# Substitutions in an antibody Fv directed at a phage tail assembly chaperone protein

The target is a phage tail assembly chaperone protein: MPIAYTWQFDSLDVFPTYQTVTDAVESMHWRLTADDGLGHQAQAYGEQKTGPIDVNDFIPYDDLTLADVQGWCETQMGPDLDAVKAVLVGQINEQISPTVVSLPPPW

The starting Fv, with heavy (H:) and light (L:) chains each numbered sequentially: VH: QVQLVESGAEVKKPGSSVKVSCKASGGLQGDQIFSWVRQAPGQGPEWMGGIIPINDYTKYAPKFQGRVTITADDFAGTVYMELSSLRSEDTAMYYCAKDLGVFFPFNFDVWGKGTTVTVSS VL: QSVLTQPPSVSAAPGQKVTISCSGSSSNLRNGRVSWYQQLPGTAPKLLIYDNNQRPSGIPDRFSGSKSGTSATLGITGLQTGDEADYYCGTTDFSGSRRLVFGGGTKLTVL

Predicted starting complex, target first:
Amino acid sequence: MPIAYTWQFDSLDVFPTYQTVTDAVESMHWRLTADDGLGHQAQAYGEQKTGPIDVNDFIPYDDLTLADVQGWCETQMGPDLDAVKAVLVGQINEQISPTVVSLPPPW
Amino acid sequence: QVQLVESGAEVKKPGSSVKVSCKASGGLQGDQIFSWVRQAPGQGPEWMGGIIPINDYTKYAPKFQGRVTITADDFAGTVYMELSSLRSEDTAMYYCAKDLGVFFPFNFDVWGKGTTVTVSS
Amino acid sequence: QSVLTQPPSVSAAPGQKVTISCSGSSSNLRNGRVSWYQQLPGTAPKLLIYDNNQRPSGIPDRFSGSKSGTSATLGITGLQTGDEADYYCGTTDFSGSRRLVFGGGTKLTVL
Repeated sequence: MPIAYTWQFDSLDVFPTYQTVTDAVESMHWRLTADDGLGHQAQAYGEQKTGPIDVNDFIPYDDLTLADVQGWCETQMGPDLDAVKAVLVGQINEQISPTVVSLPPPW
Repeated sequence: QVQLVESGAEVKKPGSSVKVSCKASGGLQGDQIFSWVRQAPGQGPEWMGGIIPINDYTKYAPKFQGRVTITADDFAGTVYMELSSLRSEDTAMYYCAKDLGVFFPFNFDVWGKGTTVTVSS
Repeated sequence: QSVLTQPPSVSAAPGQKVTISCSGSSSNLRNGRVSWYQQLPGTAPKLLIYDNNQRPSGIPDRFSGSKSGTSATLGITGLQTGDEADYYCGTTDFSGSRRLVFGGGTKLTVL
């Protein structure tokens, strides 16, 4: 089964006033959950800045969707996203086949 | 209860290199992230860089970019830090540390006891 | 010249409360999560607080943290002589590639 990835955002940090716009998102507090569909999950979280804010291509805060913010976050993370996913897959694989297990004494 | 053990103290001449090892009890596991932090006498800690051993992903602080190399050996259960072109300012205690989180949240919940690198002529 | 600014020292009597401040900037503490470390003489740092206000297992609830804007605070109540140590704040800096930055430290004296 392919790994399914789900984004959540705990909060968004905004400039209350930025040039001509209000509540412009400057950073995103993200969570990413990996799920193999077989009972194993792993989660990462972090902070990601939005990068330069273009007031001429602006989405008002109340109109933002998960897809909008996810797109910004993925774009700004770049190669870091692949690294996050690799760690999440590693955590799932460790649940399936632990490197170290505890056994009772054989007597 | 992961424990981290750095290699022994070293005395080096300016212009040389040092490679410090950090052995993790129980080996390197897929959920581990390691960093190297140094602390010069009388100063605060200074993050040098870190590694995610599962895919050899590294990040380096800009101050050390080009002089530091961090690697991992899964079979040895060991993370390494090599610092080149040593100067007297590199004299410090060097720690390895394990991050609590999944991707460099920089919450170091396990630290080695540290090892001294002294650079003198 | 640390990226994060802490008072060089604080002191209080046993049983009292003390706070230790950490001042940063819009390139780090405003958006980054703060961590706090205790360093007893001759030892490695020990994590006290992560994610602004979370305590790792084994850290008593008399240690607390908060963050607002570009400032963070470590609070210690019920001071004990064993709390005498150096305390460091740390956070993520975003002014270039993500990196950890630390404060210069605060020496706590329990008198």

Nothing here rests on a binding measurement; every structure and outcome is a prediction.

## Round 1: leucine in place of H:Val102

With leucine in place of H:Val102, the Fv is expected to bind less tightly than the starting design. The valine, in CDR-H3, rests against target Ala44 and Val87. Leucine is also hydrophobic but reaches farther, so it may crowd this spot, although the variant cannot be placed reliably enough to tell. The starting sequence remains the working design.

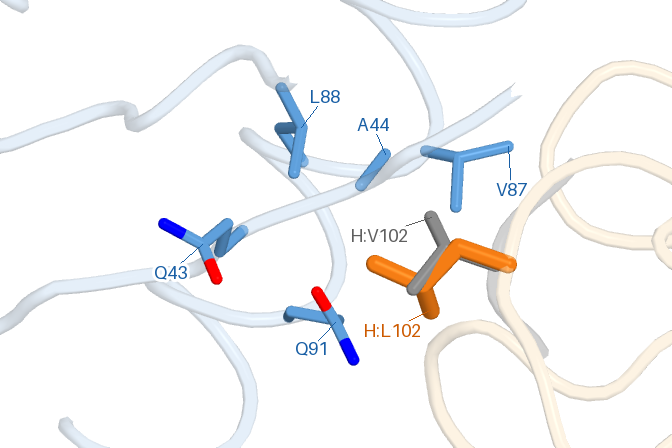
Leucine (orange) in place of H:Val102 (gray), with target residues including Ala44, Val87 and Leu88 in blue. Dashes in these pictures mark polar contacts in a single prediction; the text goes by what most predictions agree on, which may be fewer bonds.

## Round 2: tyrosine in place of H:Lys59

The variant with tyrosine in place of H:Lys59 is predicted to bind far less strongly than the working design. This CDR-H2 lysine forms a salt bridge with Asp80 on a target helix. No dependable binding mode emerges for the variant, but a neutral, bulky ring cannot supply that charge pairing, which is the likely cost. The lysine stays.

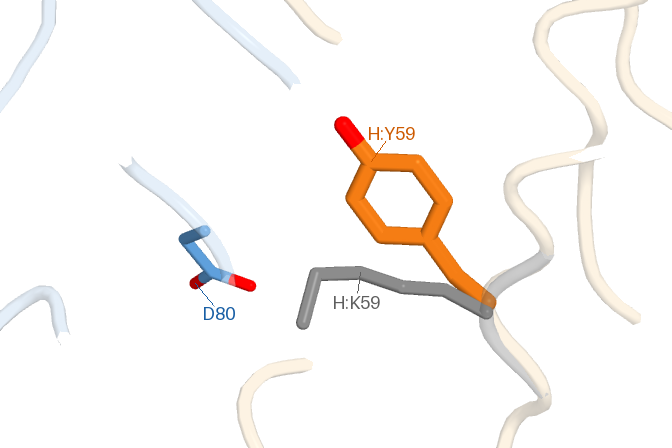
Tyrosine in place of H:Lys59, overlaid on the earlier pose beside target Asp80.

## Round 3: aspartate in place of H:Phe103

Aspartate in place of H:Phe103 likely makes a much poorer binder than the working design. The CDR-H3 ring lies against target Asp80, Ala83 and Val84. The variant's position is uncertain, but aspartate would both strip away that nonpolar cover and bring a negative charge toward Asp80. Phenylalanine is kept.

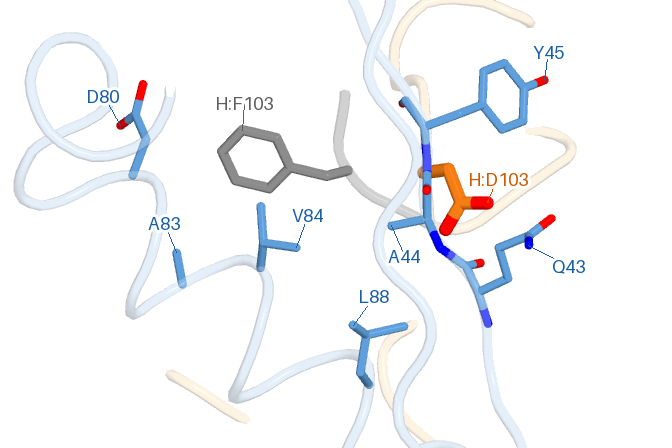
Aspartate in place of H:Phe103, superimposed on the earlier pose near target Asp80, Ala83 and Val84.

## Round 4: threonine in place of L:Arg98

With threonine in place of L:Arg98, binding is expected to be far weaker. The arginine extends from CDR-L3 to form a salt bridge with Glu47 on a target strand. Threonine gives up both charge and reach, and without a trustworthy model of the complex the two losses cannot be separated. The substitution is dropped.

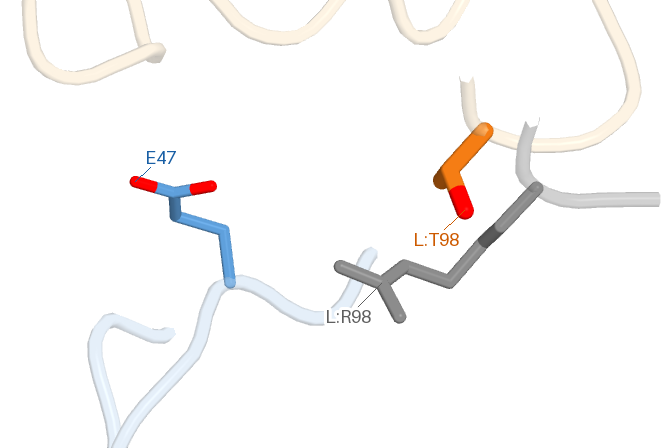
Threonine in place of L:Arg98, beside target Glu47.

## Round 5: histidine in place of L:Arg33

The variant with histidine in place of L:Arg33 is computed to bind less strongly than the working design. This CDR-L1 arginine lies along target Tyr45 and Glu47 and pairs with the glutamate's charge. Histidine, shorter and mostly neutral, may cover that surface poorly, but its placement is too uncertain to establish a cause. Arginine remains.

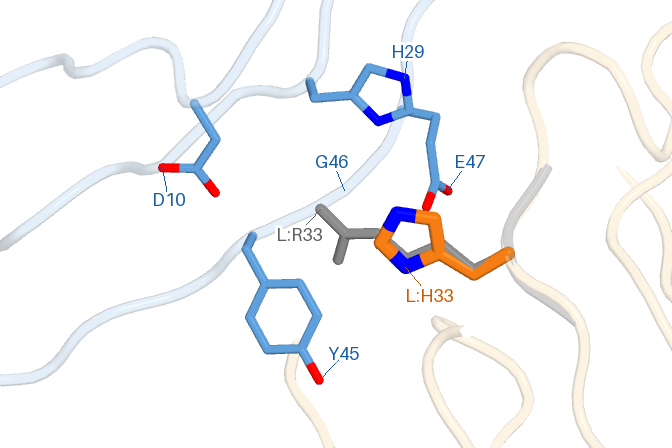
Histidine in place of L:Arg33, laid over the earlier pose with target Tyr45, Gly46 and Glu47.

## Round 6: phenylalanine in place of H:Gln29

Phenylalanine in place of H:Gln29 likely gives a far better binder than the working design. The CDR-H1 glutamine only grazes target Glu94, and the phenylalanine makes no lasting contact with the target, so direct contacts do not explain the gain.

Elsewhere, H:Leu28 now leans on target Glu94, and H:Tyr57 gains a hydrogen bond to the backbone of target Asp80. The ring may settle its loop into a shape that presents other residues better. This variant becomes the working design.

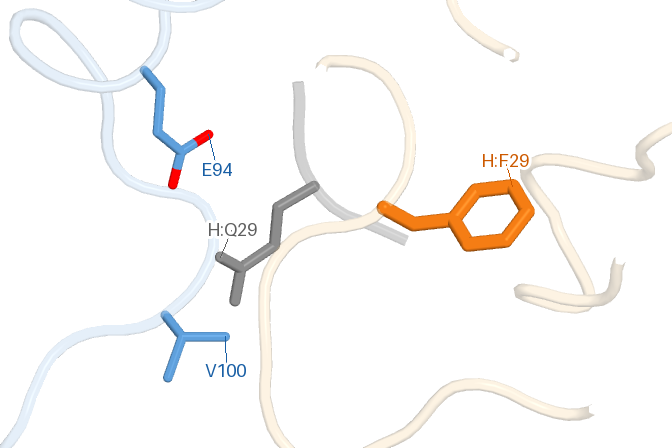
Phenylalanine in place of H:Gln29, with target Glu94 and Val100.

## Round 7: tyrosine in place of L:Phe94

With tyrosine in place of L:Phe94, the Fv is expected to bind less tightly. The CDR-L3 phenylalanine sits against target Glu47 and Lys49. Tyrosine keeps the Lys49 contact and hydrogen bonds to Glu47, but L:Arg98 loses its salt bridge to that glutamate, and H:Tyr57 loses its bond to the target Asp80 backbone. The new hydrogen bond apparently does not repay the disturbance, and phenylalanine stays.

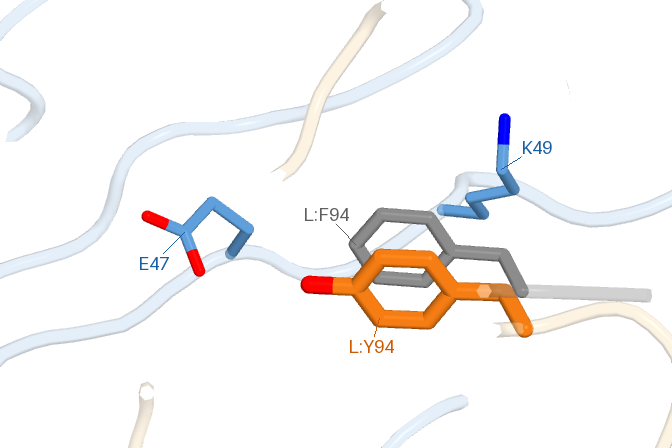
Tyrosine in place of L:Phe94, next to target Glu47 and Lys49.

## Round 8: asparagine in place of H:Pro105

The variant with asparagine in place of H:Pro105 is predicted to bind more strongly than the working design. The CDR-H3 proline has no persistent target contact, whereas asparagine rests on target Tyr45 and hydrogen bonds to its backbone. An amide suits the exposed backbone of a strand, which plausibly accounts for the gain.

Along the target helix, H:Asn55 picks up Ala83, while H:Ile52 leaves Val87 and H:Phe103 leaves Ala83. The substitution is carried forward.

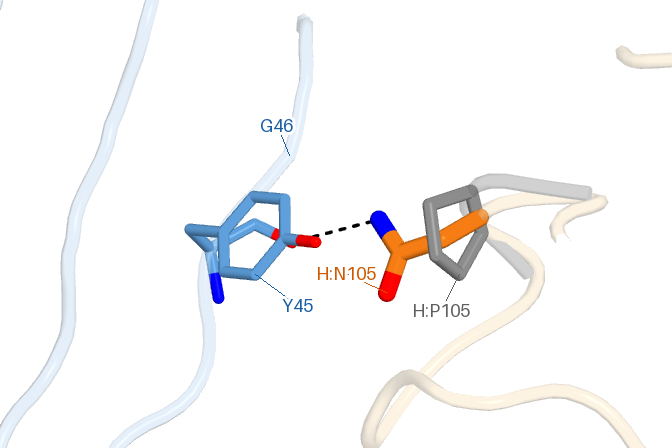
Asparagine in place of H:Pro105, beside target Tyr45 and Gly46.

## Round 9: serine in place of H:Asn55

Serine in place of H:Asn55 is likely on par with the working design. The CDR-H2 asparagine sits against target Ala83 and Ala86, which the smaller serine only brushes. H:Ile52 regains its contact with target Val87, perhaps offsetting the loss. The working design keeps asparagine.

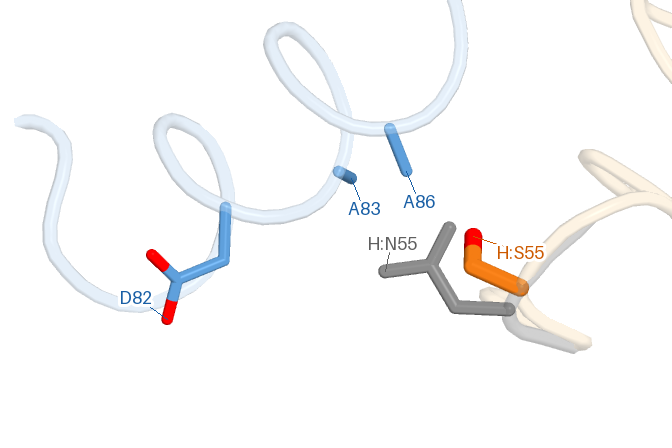
Serine in place of H:Asn55, near target Asp82, Ala83 and Ala86.

## Round 10: phenylalanine in place of L:Arg33

With phenylalanine in place of L:Arg33, the Fv is expected to bind about as tightly. The salt bridge to target Glu47 disappears, but the ring spreads over Tyr45, Gly46 and Glu47, and the residue makes a backbone hydrogen bond with the glutamate. L:Thr92 also gains a hydrogen bond to Glu47. Broader packing and neutral polar partners seem able to stand in for the charge. With no net gain, arginine is retained.

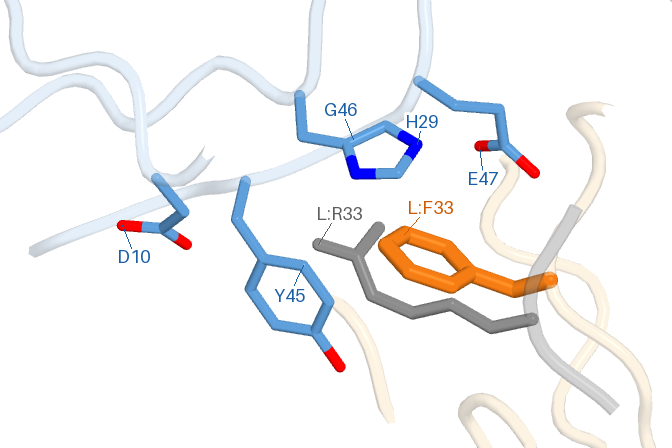
Phenylalanine in place of L:Arg33, with target Tyr45, Gly46 and Glu47.

## Round 11: tyrosine in place of L:Arg33

The variant with tyrosine in place of L:Arg33 is modelled as binding about as strongly as the working design. It trades the salt bridge for the same interactions as phenylalanine, including the one through L:Thr92, and also touches and hydrogen bonds to target His29. That addition brings no evident benefit, possibly because the hydroxyl must give up water to make it. Arginine again stays.

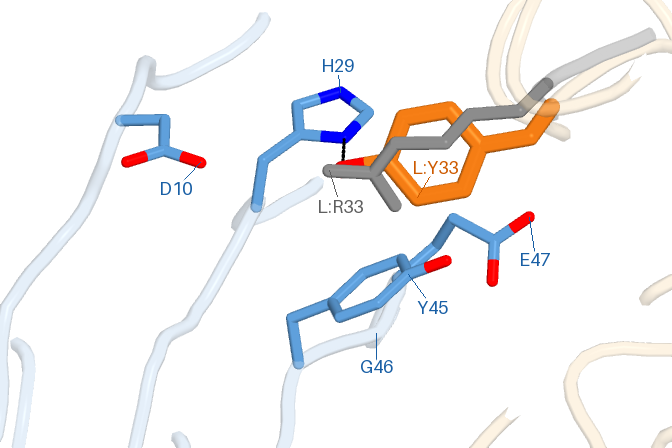
Tyrosine in place of L:Arg33, with target His29, Tyr45, Gly46 and Glu47.

## Round 12: tyrosine in place of H:Phe103

Tyrosine in place of H:Phe103 likely leaves binding about level with the working design. The ring keeps its contacts with target Asp80 and Val84, reaches Trp30, and adds a hydrogen bond to Asp80. Set beside the aspartate result, this suggests that the aromatic ring does the work and the hydroxyl is merely tolerated. The tyrosine is not adopted.

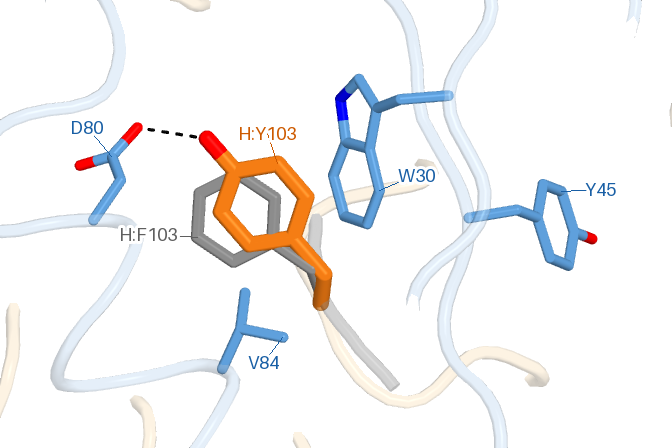
Tyrosine in place of H:Phe103, among target Trp30, Tyr45, Asp80 and Val84.

## Round 13: glutamine in place of L:Arg98

With glutamine in place of L:Arg98, binding is expected to be about as tight. In the working design, arginine engages both the carboxylate and the backbone of target Glu47; glutamine keeps only the backbone hydrogen bond. Meanwhile L:Arg33 gains a salt bridge to target Asp10, H:Ile52 returns to target Val87, and H:Asn55 slips off target Ala83.

Reach may therefore matter more than charge here, which would fit the threonine result, though that came from an earlier design. Arginine is kept.

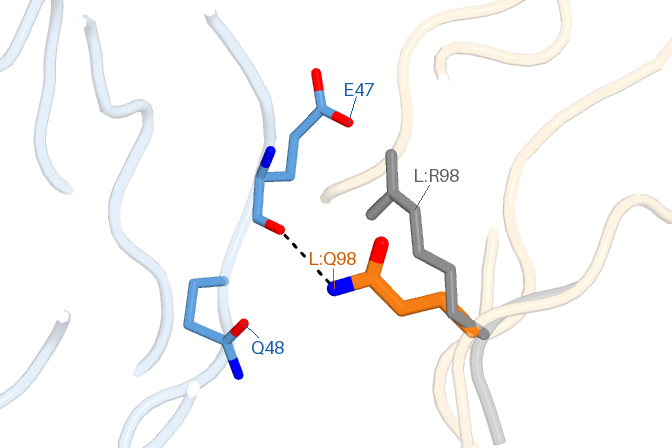
Glutamine in place of L:Arg98, beside target Glu47 and Gln48.

## Round 14: leucine in place of H:Asn55

The variant with leucine in place of H:Asn55 is predicted to bind roughly as strongly as the working design. Leucine covers target Ala83 and Ala86, as asparagine does. Around it, H:Ile52 gains target Val87 and H:Phe103 gains Ala83, while H:Asp31 loses target Gln91 and H:Ile54 loses Ala86 and Val87. Packing along the helix seems simply to be redistributed, and asparagine remains.

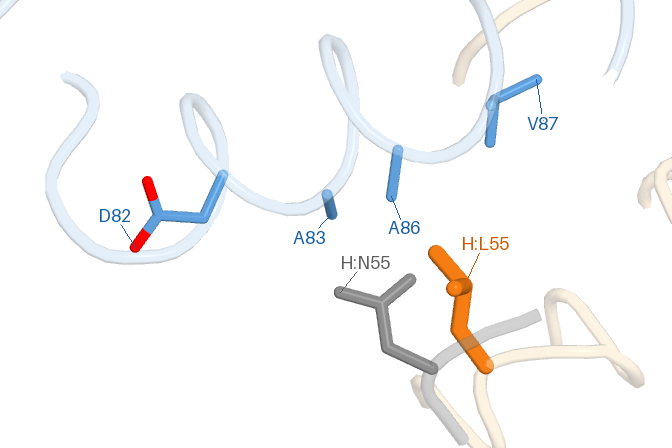
Leucine in place of H:Asn55, near target Ala83, Ala86 and Val87.

## Round 15: lysine in place of L:Arg33

Lysine in place of L:Arg33 likely yields a binder comparable to the working design. Although still positive, it only rests against target Glu47, without arginine's salt bridge or Tyr45 contact, while H:Ile52 recovers target Val87. As with the phenylalanine and tyrosine variants, this salt bridge looks dispensable in the current design. The lysine is not carried forward.

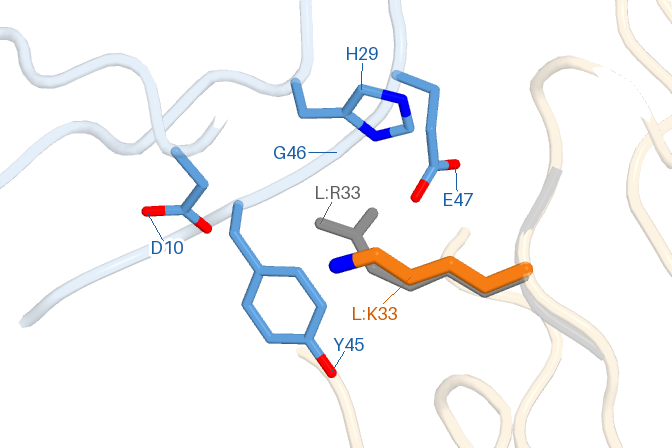
Lysine in place of L:Arg33, with target Asp10, Tyr45 and Glu47.

## Round 16: asparagine in place of H:Val102

With asparagine in place of H:Val102, the Fv is expected to bind more tightly. The valine by now touches target Ala44, Val87 and Leu88. Asparagine gives up Leu88 but holds the others, and it hydrogen bonds to target Gln91 and the backbone of Gln43. H:Asp31 also gains contact with target Gly90, and H:Phe103 with target Trp30.

This seemingly hydrophobic site between strand and helix has a polar rim, which a compact amide can probably satisfy at little cost in packing. The variant becomes the working design.

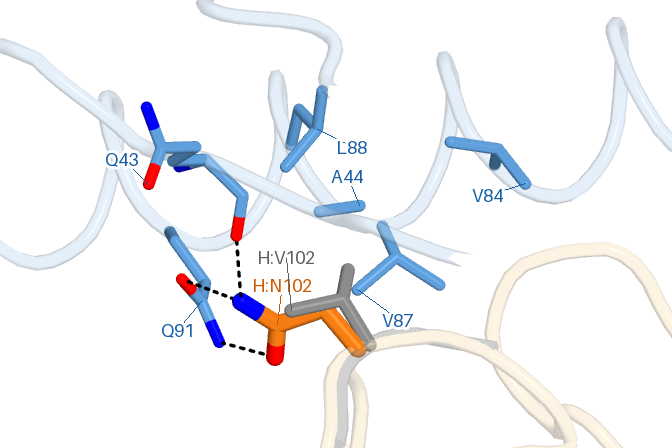
Asparagine in place of H:Val102, among target Gln43, Ala44, Val87, Leu88 and Gln91.

## Round 17: isoleucine in place of H:Asn102

The variant with isoleucine in place of H:Asn102 is computed to bind less strongly than the working design. Isoleucine fits against target Ala44, Val87, Leu88 and Gln91 but cannot make the amide's hydrogen bonds. H:Asp31 exchanges its packing against Gln91 for a hydrogen bond, while H:Ile33 loses target Val87 and H:Asn55 loses target Ala86. As with leucine, extra hydrophobic bulk does not appear to pay here. Asparagine stays.

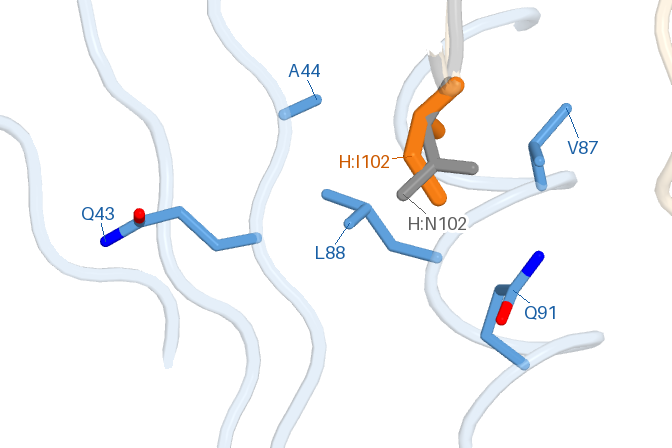
Isoleucine in place of H:Asn102, among target Gln43, Ala44, Val87, Leu88 and Gln91.

## The final design and what the target wants

The best design overall comes from round 16 and is predicted to bind far better than the start. It carries phenylalanine in place of H:Gln29, asparagine in place of H:Val102 and asparagine in place of H:Pro105.

Its sequence is: VH: QVQLVESGAEVKKPGSSVKVSCKASGGLFGDQIFSWVRQAPGQGPEWMGGIIPINDYTKYAPKFQGRVTITADDFAGTVYMELSSLRSEDTAMYYCAKDLGNFFNFNFDVWGKGTTVTVSS VL: QSVLTQPPSVSAAPGQKVTISCSGSSSNLRNGRVSWYQQLPGTAPKLLIYDNNQRPSGIPDRFSGSKSGTSATLGITGLQTGDEADYYCGTTDFSGSRRLVFGGGTKLTVL

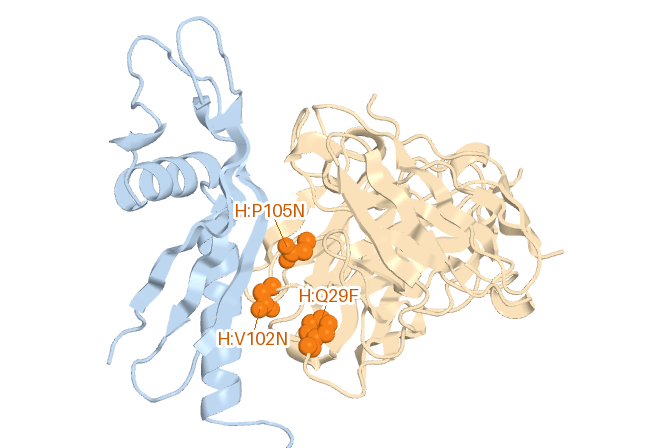
The final complex, with the target pale blue, the Fv pale orange and the side chains that differ from the start as orange spheres.

In CDR-H3, the predictions favor an aromatic ring with compact amides on either side. Phenylalanine or tyrosine at H:103 covers target Asp80 and Val84, H:Asn102 links the target's Gln43 backbone to Gln91, and H:Asn105 engages the backbone of target Tyr45. They also favor lysine at H:59, opposite target Asp80, and phenylalanine at H:29, whose benefit seems indirect. H:55 is permissive, accepting asparagine, serine or leucine.

On the light chain, the predicted preferences center on target Glu47: phenylalanine at L:94, a long hydrogen-bonding side chain such as arginine or glutamine at L:98, and a long basic or large aromatic residue at L:33. The polar contacts of H:Tyr57, L:Arg30, L:Asn31 and L:Asp51 appear in both the starting and final models, but no substitution tests their worth.

The predictions argue against larger aliphatic residues at H:102, aspartate at H:103, tyrosine at H:59 or L:94, threonine at L:98 and histidine at L:33. An added hydrogen bond does not by itself improve predicted binding; the substitutions that profit from one here both put a small amide within reach of the target's strand backbone.